# Editing a nanobody against a Staphylococcus phage protein

The target is a phage protein from Staphylococcus, or possibly one domain of it.

Target sequence: MNTDTLCRMLMEEDYQFTDEGYEIVVSLYGKEVVIKDDTTVYEMIYDDVKKIAYDVTDVMIELQNVTPN

Starting nanobody, numbered sequentially along the chain: QVQLQESGGGLVQAGGSLTLSCAVSGLTDSLRNVGWFRQAPGKEREFVAAIGLRIGIPYYTDSVKGRFTISRDNAKNTVFLQMNSLKPEDTAVYYCAAADRGRQRPVRDPNGYDYWGQGTQVTVSS

The two are predicted to dock like this:
């Protein structure tokens, strides 16, 4: 997976995040969205669920499904 | 300030097509995304589609995927909603809206949009 491209897109869209190596933690609405590079997919973990994203665009789209509650 | 003006609404038969336009003017460099919302009588305003103004990622509500296409011109001053295979349940007032860079909320959340057009009526007859 291309984590450098993910970080660039997160910066362009003004997300707050930390790059912790093999995972990226996005801060949204007082929540954390953990994004793990699992070789062929990204795993996204938030609100006690796990979602699969197949590329960086899918990650960006899924981030819009995170809600402030 | 930012001003939004919708156009392209009208009456169309089911199965038909319309293109809505949202002309965006003013201090547009501060905008993150433009979205389309719709409101039918007696219902809450609902999300239809949005497009990011920097990267151009489109977002759609499930009921319009494959039928509607949101796009933007190269100057980023006009956002289009191409509506194909229209159904009577698509009948609504359609609003365009724009969100500032400084507010991070979901593109589907109308409370995340700072500027709104006056709306354009779309009516789909059987």

Every structure and outcome here is a computed prediction, and none rests on a measurement.

## Mutant 1: Arg32Asn + Tyr59Val + Arg101Lys + Pro106Ser

Together, these four nanobody edits are predicted to be strongly deleterious. In the starting design, Tyr59 rests against target Ile61 and Gln64, Arg101 forms a salt bridge with target Asp14, and Pro106 sits against target Tyr29 and Pro68. Arg32 only grazes the target. The mutant cannot be placed reliably, and no single edit can be assigned the blame.

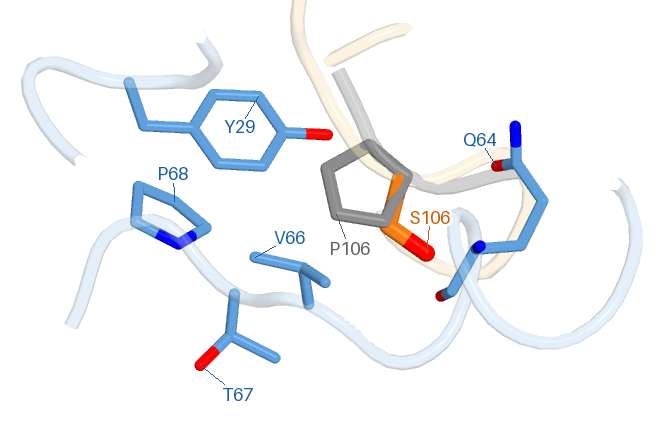
Pro106Ser is overlaid on the earlier design's pose near target Tyr29 and Pro68, with the old side chain gray, the new one orange and target residues blue. The close-ups each come from a single predicted structure, whose polar contacts are dashed; the text counts only contacts that most of the models share.

## Mutant 2: Pro106Thr

Pro106Thr alone is predicted to be strongly deleterious. This position lies in CDR3, the nanobody's third binding loop, where proline restrains the backbone and offers a nonpolar ring to target Tyr29 and Pro68. With threonine, the model finds no dependable binding arrangement.

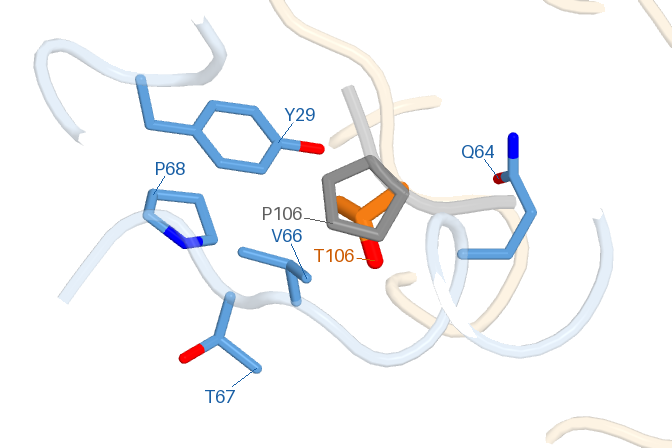
Pro106Thr is shown near target Tyr29, Gln64 and Pro68.

## Mutant 3: Ile55Thr + Tyr59Thr + Arg105Gln + Pro106Glu

The predicted effect of this set is deleterious. Ile55, in CDR2, originally lies against target Met9, Glu12 and Glu13, whereas Arg105 makes only glancing contact. Replacing three packing residues, Ile55, Tyr59 and Pro106, with polar or charged ones plausibly spoils the fit, but the mutant's placement is too uncertain to tell.

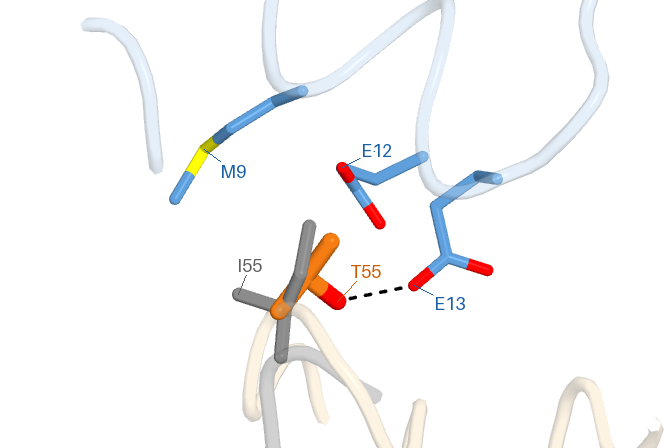
Ile55Thr appears beside target Met9, Glu12 and Glu13.

## Mutant 4: Pro106Met

Pro106Met is predicted to be deleterious and yields no reliable complex. Methionine is nonpolar but long and flexible, so hydrophobicity alone seems unable to replace proline's compact fit against target Tyr29 and Pro68.

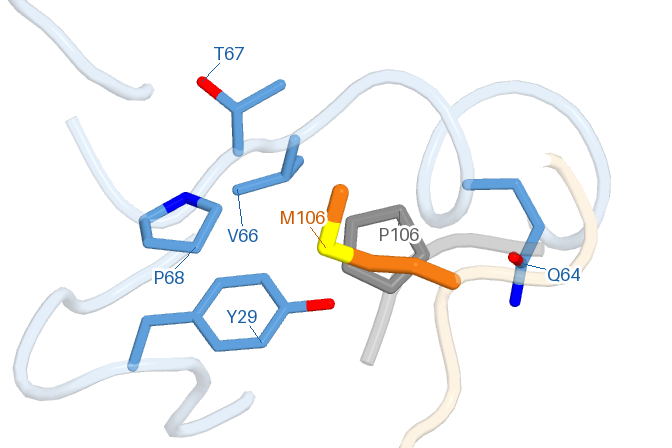
Pro106Met is drawn with target Tyr29, Val66 and Pro68.

## Mutant 5: Pro106Arg

For Pro106Arg, the prediction is again deleterious. A long, charged side chain may be a poor match for the two target rings that proline meets, although its own contacts cannot be established.

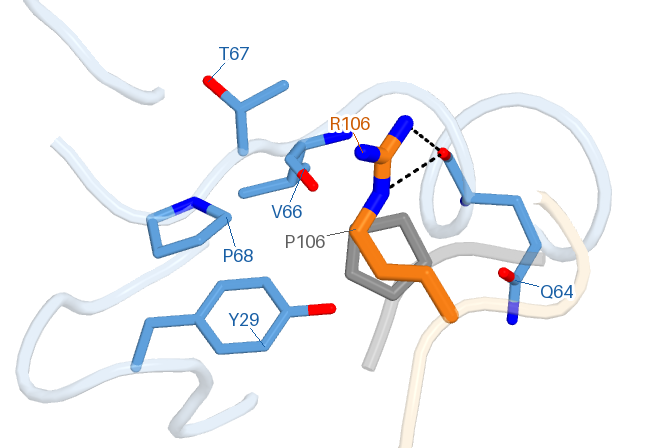
Target Tyr29, Gln64 and Pro68 accompany Pro106Arg.

## Mutant 6: Tyr59Ile

A deleterious effect is predicted for Tyr59Ile. Tyrosine in CDR2 spreads a broad ring over Ile61 and Gln64 of a target helix, a surface that the shorter, branched isoleucine probably cannot span. How the mutant sits remains uncertain.

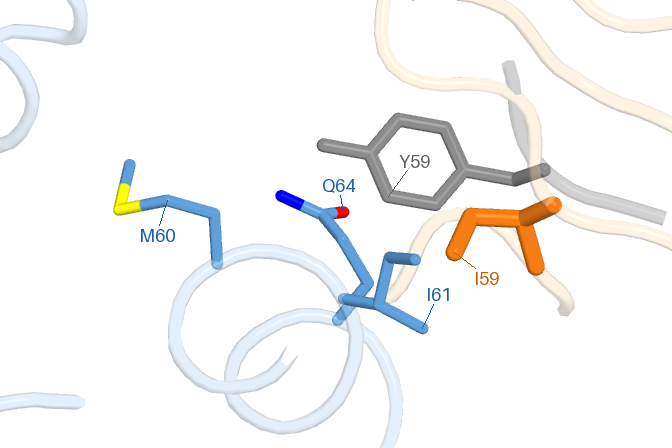
Tyr59Ile is shown with target Met60, Ile61 and Gln64.

## Mutant 7: Arg108Pro

Arg108Pro is predicted to be strongly deleterious. This CDR3 arginine forms hydrogen bonds to target Asn65 and the backbone of target Gln64. Proline can donate neither bond and also restricts the loop's shape. Without a trustworthy structure, this mutant cannot separate the two effects.

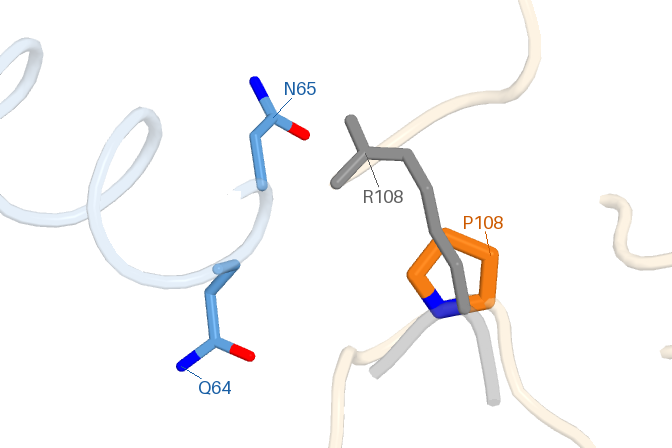
Arg108Pro appears beside target Gln64 and Asn65.

## Mutant 8: Pro58Asp

Pro58Asp is predicted to be neutral and is not kept. Both residues merely brush target Ile61 from CDR2. Binder Arg54 loses its bonds to target Glu12 and Asp14, while binder Ile57 and Arg101 gain packing against target Thr57 and Asp14, respectively. These changes may offset one another.

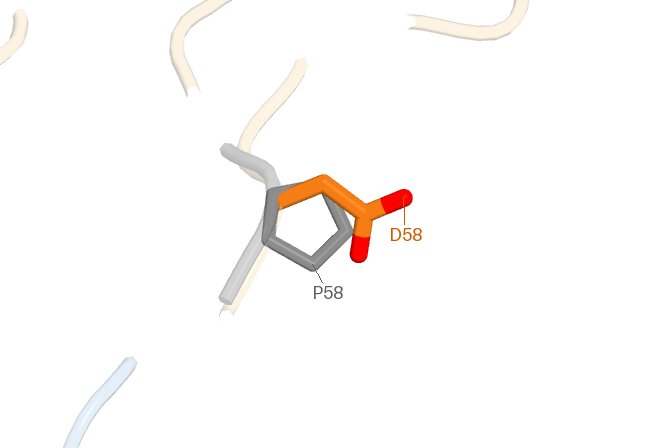
Pro58Asp is shown with no target residue near enough to draw.

## Mutant 9: Arg108Met

The prediction for Arg108Met is neutral, so the starting nanobody remains the best design so far. Methionine gives up both hydrogen bonds and instead lies against target Gln64. This suggests that proline's penalty here comes from its backbone constraint or short reach more than from the missing bonds.

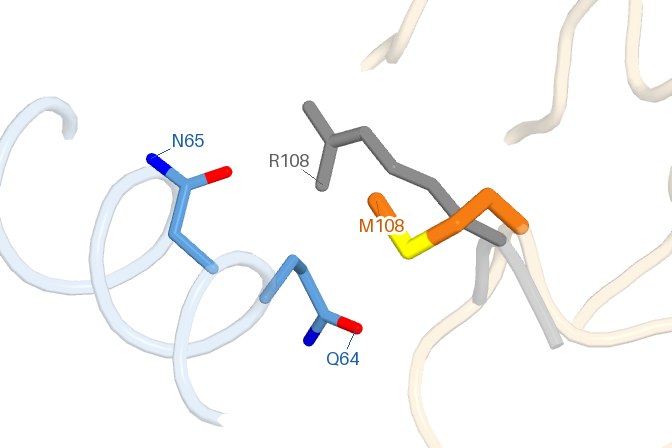
Arg108Met is drawn with target Gln64 and Asn65.

## Mutant 10: Gly52Ser

Gly52Ser is predicted to be beneficial and is carried forward. Glycine makes no lasting contact from this CDR2 position, whereas serine forms a hydrogen bond to target Glu13. A small hydroxyl group suits an acidic partner and is a likely source of the gain. Binder Ile57 also gains contact with target Thr57, although binder Arg54 loses its bonds to target Glu12 and Asp14 in this model.

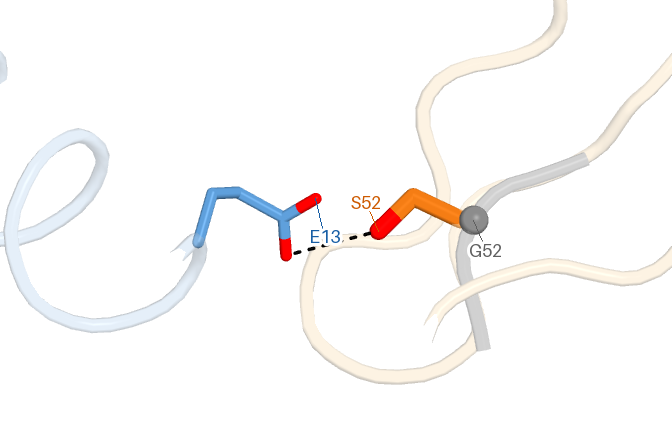
Gly52Ser appears next to target Glu13.

## Mutant 11: Arg103Pro

Added to the Ser52 design, Arg103Pro has a beneficial predicted effect and is kept. Neither residue touches the target consistently, but other contacts grow. Binder Arg32 settles against target Glu13, while target Asp14 gains packing from binder Arg101 and a hydrogen bond from the backbone of binder Gly102. Proline may act indirectly, holding CDR3 in a shape that fits this acidic patch.

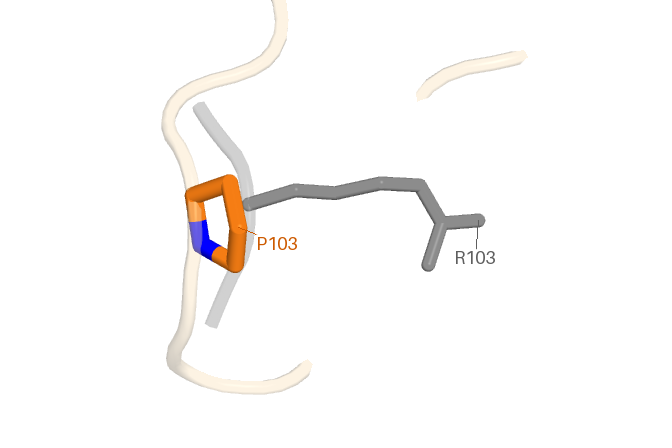
Arg103Pro is shown without target residues, none being close enough.

## Mutant 12: Asp109Asn

Asp109Asn is neutral in the prediction and is set aside. Neither side chain makes a persistent target contact from this CDR3 position, consistent with the charge mattering little here.

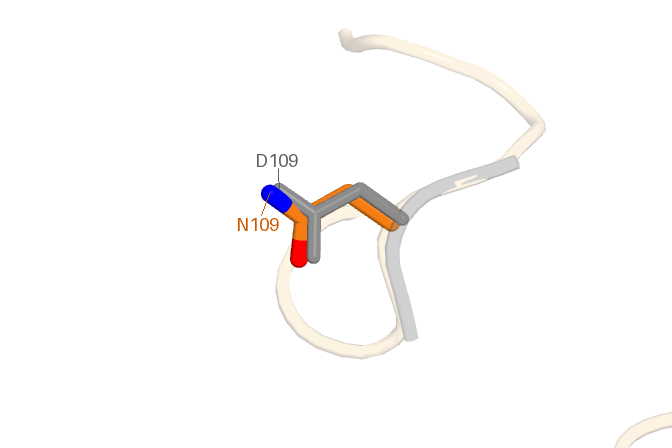
Asp109Asn appears with no target residue in drawing range.

## Mutant 13: Pro106Thr

Tried with Ser52 and Pro103 present, Pro106Thr is predicted to be deleterious. Threonine forms hydrogen bonds to target Gln64 and, through its backbone, to target Tyr29. These apparently do not repay the lost packing against target Tyr29 and Pro68.

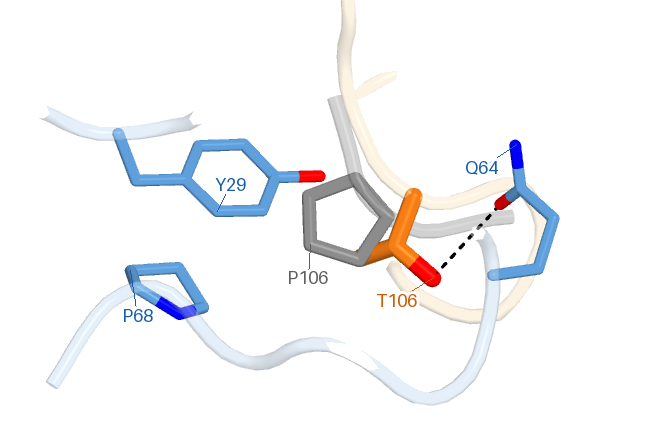
Pro106Thr is drawn with target Tyr29, Gln64 and Pro68.

## Mutant 14: Pro106Tyr

The predicted effect of Pro106Tyr is deleterious. Tyrosine lies against target Thr67 and Pro68, and its backbone bonds to target Tyr29. However, binder Arg101 and Gly102 lose their recently gained contacts with target Asp14, and binder Gln104 no longer packs against target Leu28. The bulky ring may displace the rest of the loop.

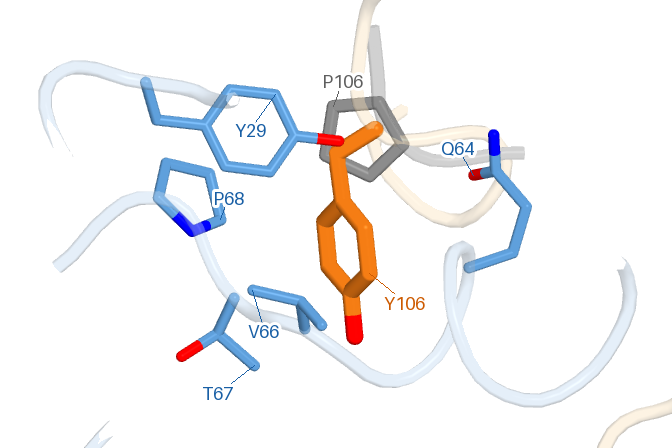
Pro106Tyr is shown near target Tyr29, Thr67 and Pro68.

## Mutant 15: Ala99Met + Arg105Lys + Pro106Thr + Asn111Ser

This CDR3 combination is predicted to be beneficial, and all four edits enter the best design so far. Thr106 gives up proline's contact with target Pro68 but nestles against target Leu28, Tyr29 and Gln64, with backbone and side-chain hydrogen bonds to Tyr29. Binder position 105 still only skims the target, and positions 99 and 111 make no stable contact before or after.

Elsewhere, binder Pro103 and Gln104 engage target Gln16, and binder Arg32 replaces Gln104 in bonding to the backbone of target Glu13. Arg32 loses a salt bridge to target Asp14, and binder Ile57 loses packing against target Ile61. Since Pro106Thr alone is deleterious in both predictions, its companions may help the loop accommodate it, but no edit can be credited individually.

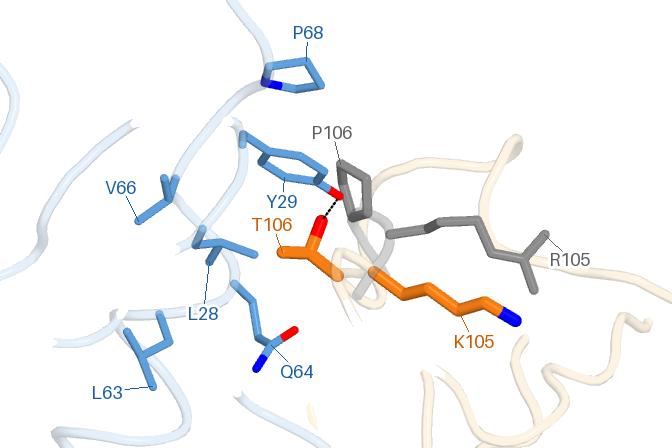
Pro106Thr + Arg105Lys appear with target Leu28, Tyr29, Gln64 and Pro68.

## Mutant 16: Pro58Tyr

Pro58Tyr is predicted to be neutral and is not adopted. Proline has no steady contact in this design, and tyrosine only grazes target Ile61. Like the aspartate result, this suggests a tolerant position at the interface's edge.

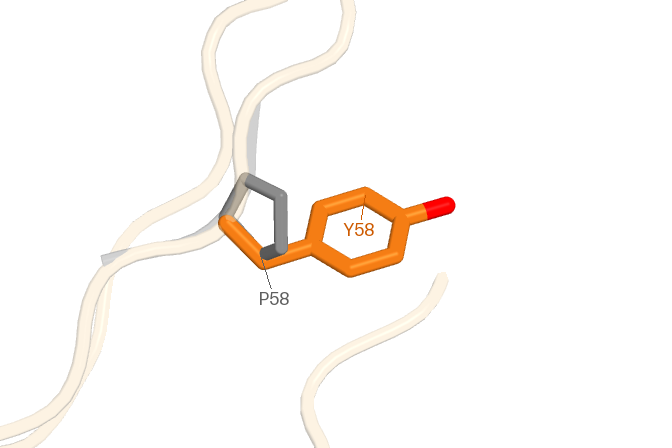
Pro58Tyr is shown with no target residue close enough to include.

## Mutant 17: Pro103Arg

The reversal Pro103Arg is predicted to be strongly deleterious. Proline now rests against target Gln16, while arginine finds no lasting partner. Binder Gln104 loses hydrogen bonds to target Gln16 and Ser27, and binder Arg32 loses its bond to target Glu13. Although binder Ile57 and Arg101 gain contacts, the result supports the idea that proline organizes CDR3.

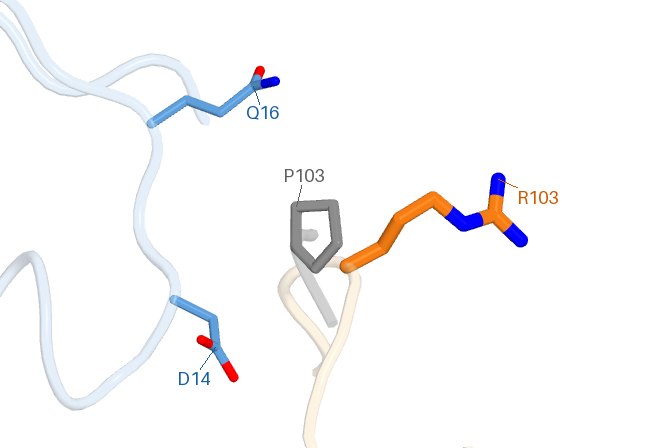
Pro103Arg is drawn beside target Asp14 and Gln16.

## Mutant 18: Val107Ile

A strongly deleterious effect is predicted for Val107Ile. Both residues pack against target Gln64 and bond to it through their backbone, so the local contacts do not explain the result. The extra carbon may shift CDR3: binder Pro103 and Gln104 lose their contacts with target Gln16, and Gln104 instead meets target Glu13 and Tyr15.

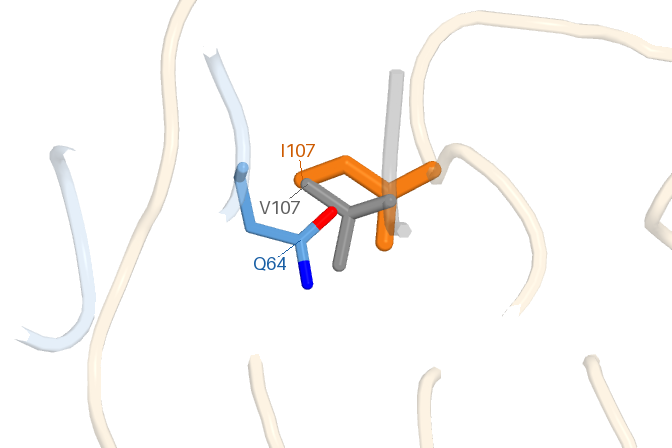
Val107Ile appears next to target Gln64.

## The final design and what the predictions favor

The best design overall is mutant 15, carrying Gly52Ser + Ala99Met + Arg103Pro + Arg105Lys + Pro106Thr + Asn111Ser. It is predicted to be far better than the start, and its interface is modelled with confidence.

Final sequence: QVQLQESGGGLVQAGGSLTLSCAVSGLTDSLRNVGWFRQAPGKEREFVAAISLRIGIPYYTDSVKGRFTISRDNAKNTVFLQMNSLKPEDTAVYYCAAMDRGPQKTVRDPSGYDYWGQGTQVTVSS

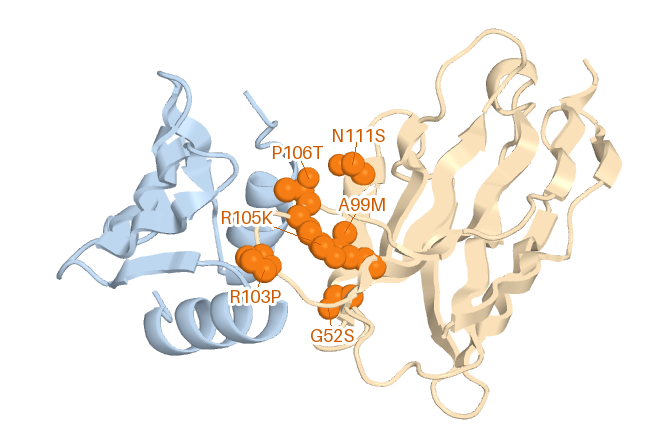
The final complex shows the target in pale blue and the nanobody in pale orange, with side chains that differ from the start as orange spheres.

At the target's acidic Glu12, Glu13 and Asp14, the predictions favor hydrogen-bond donors and positive charge. The binder supplies these through Arg32, Ser52, Arg101, the Gly102 backbone and Arg54, whose bonds are present again in the final model. Against the target helices it places nonpolar Ile55 and Ile57 and aromatic Tyr59, whose ring is preferred to isoleucine.

In CDR3, the predictions favor proline at 103, with polar Gln104 reaching target Gln16 and the backbones of target Ser27 and Tyr29. Binder position 106 calls for a compact residue that packs against target Tyr29: proline, or threonine with its accompanying edits. Beside target Gln64, the binder does best with valine at 107 and a long side chain, arginine or methionine, at 108. Binder positions 58 and 109 tolerate the edits tried. The changes to avoid are large side chains at 106, added bulk at 107, proline at 108 and a return to arginine at 103.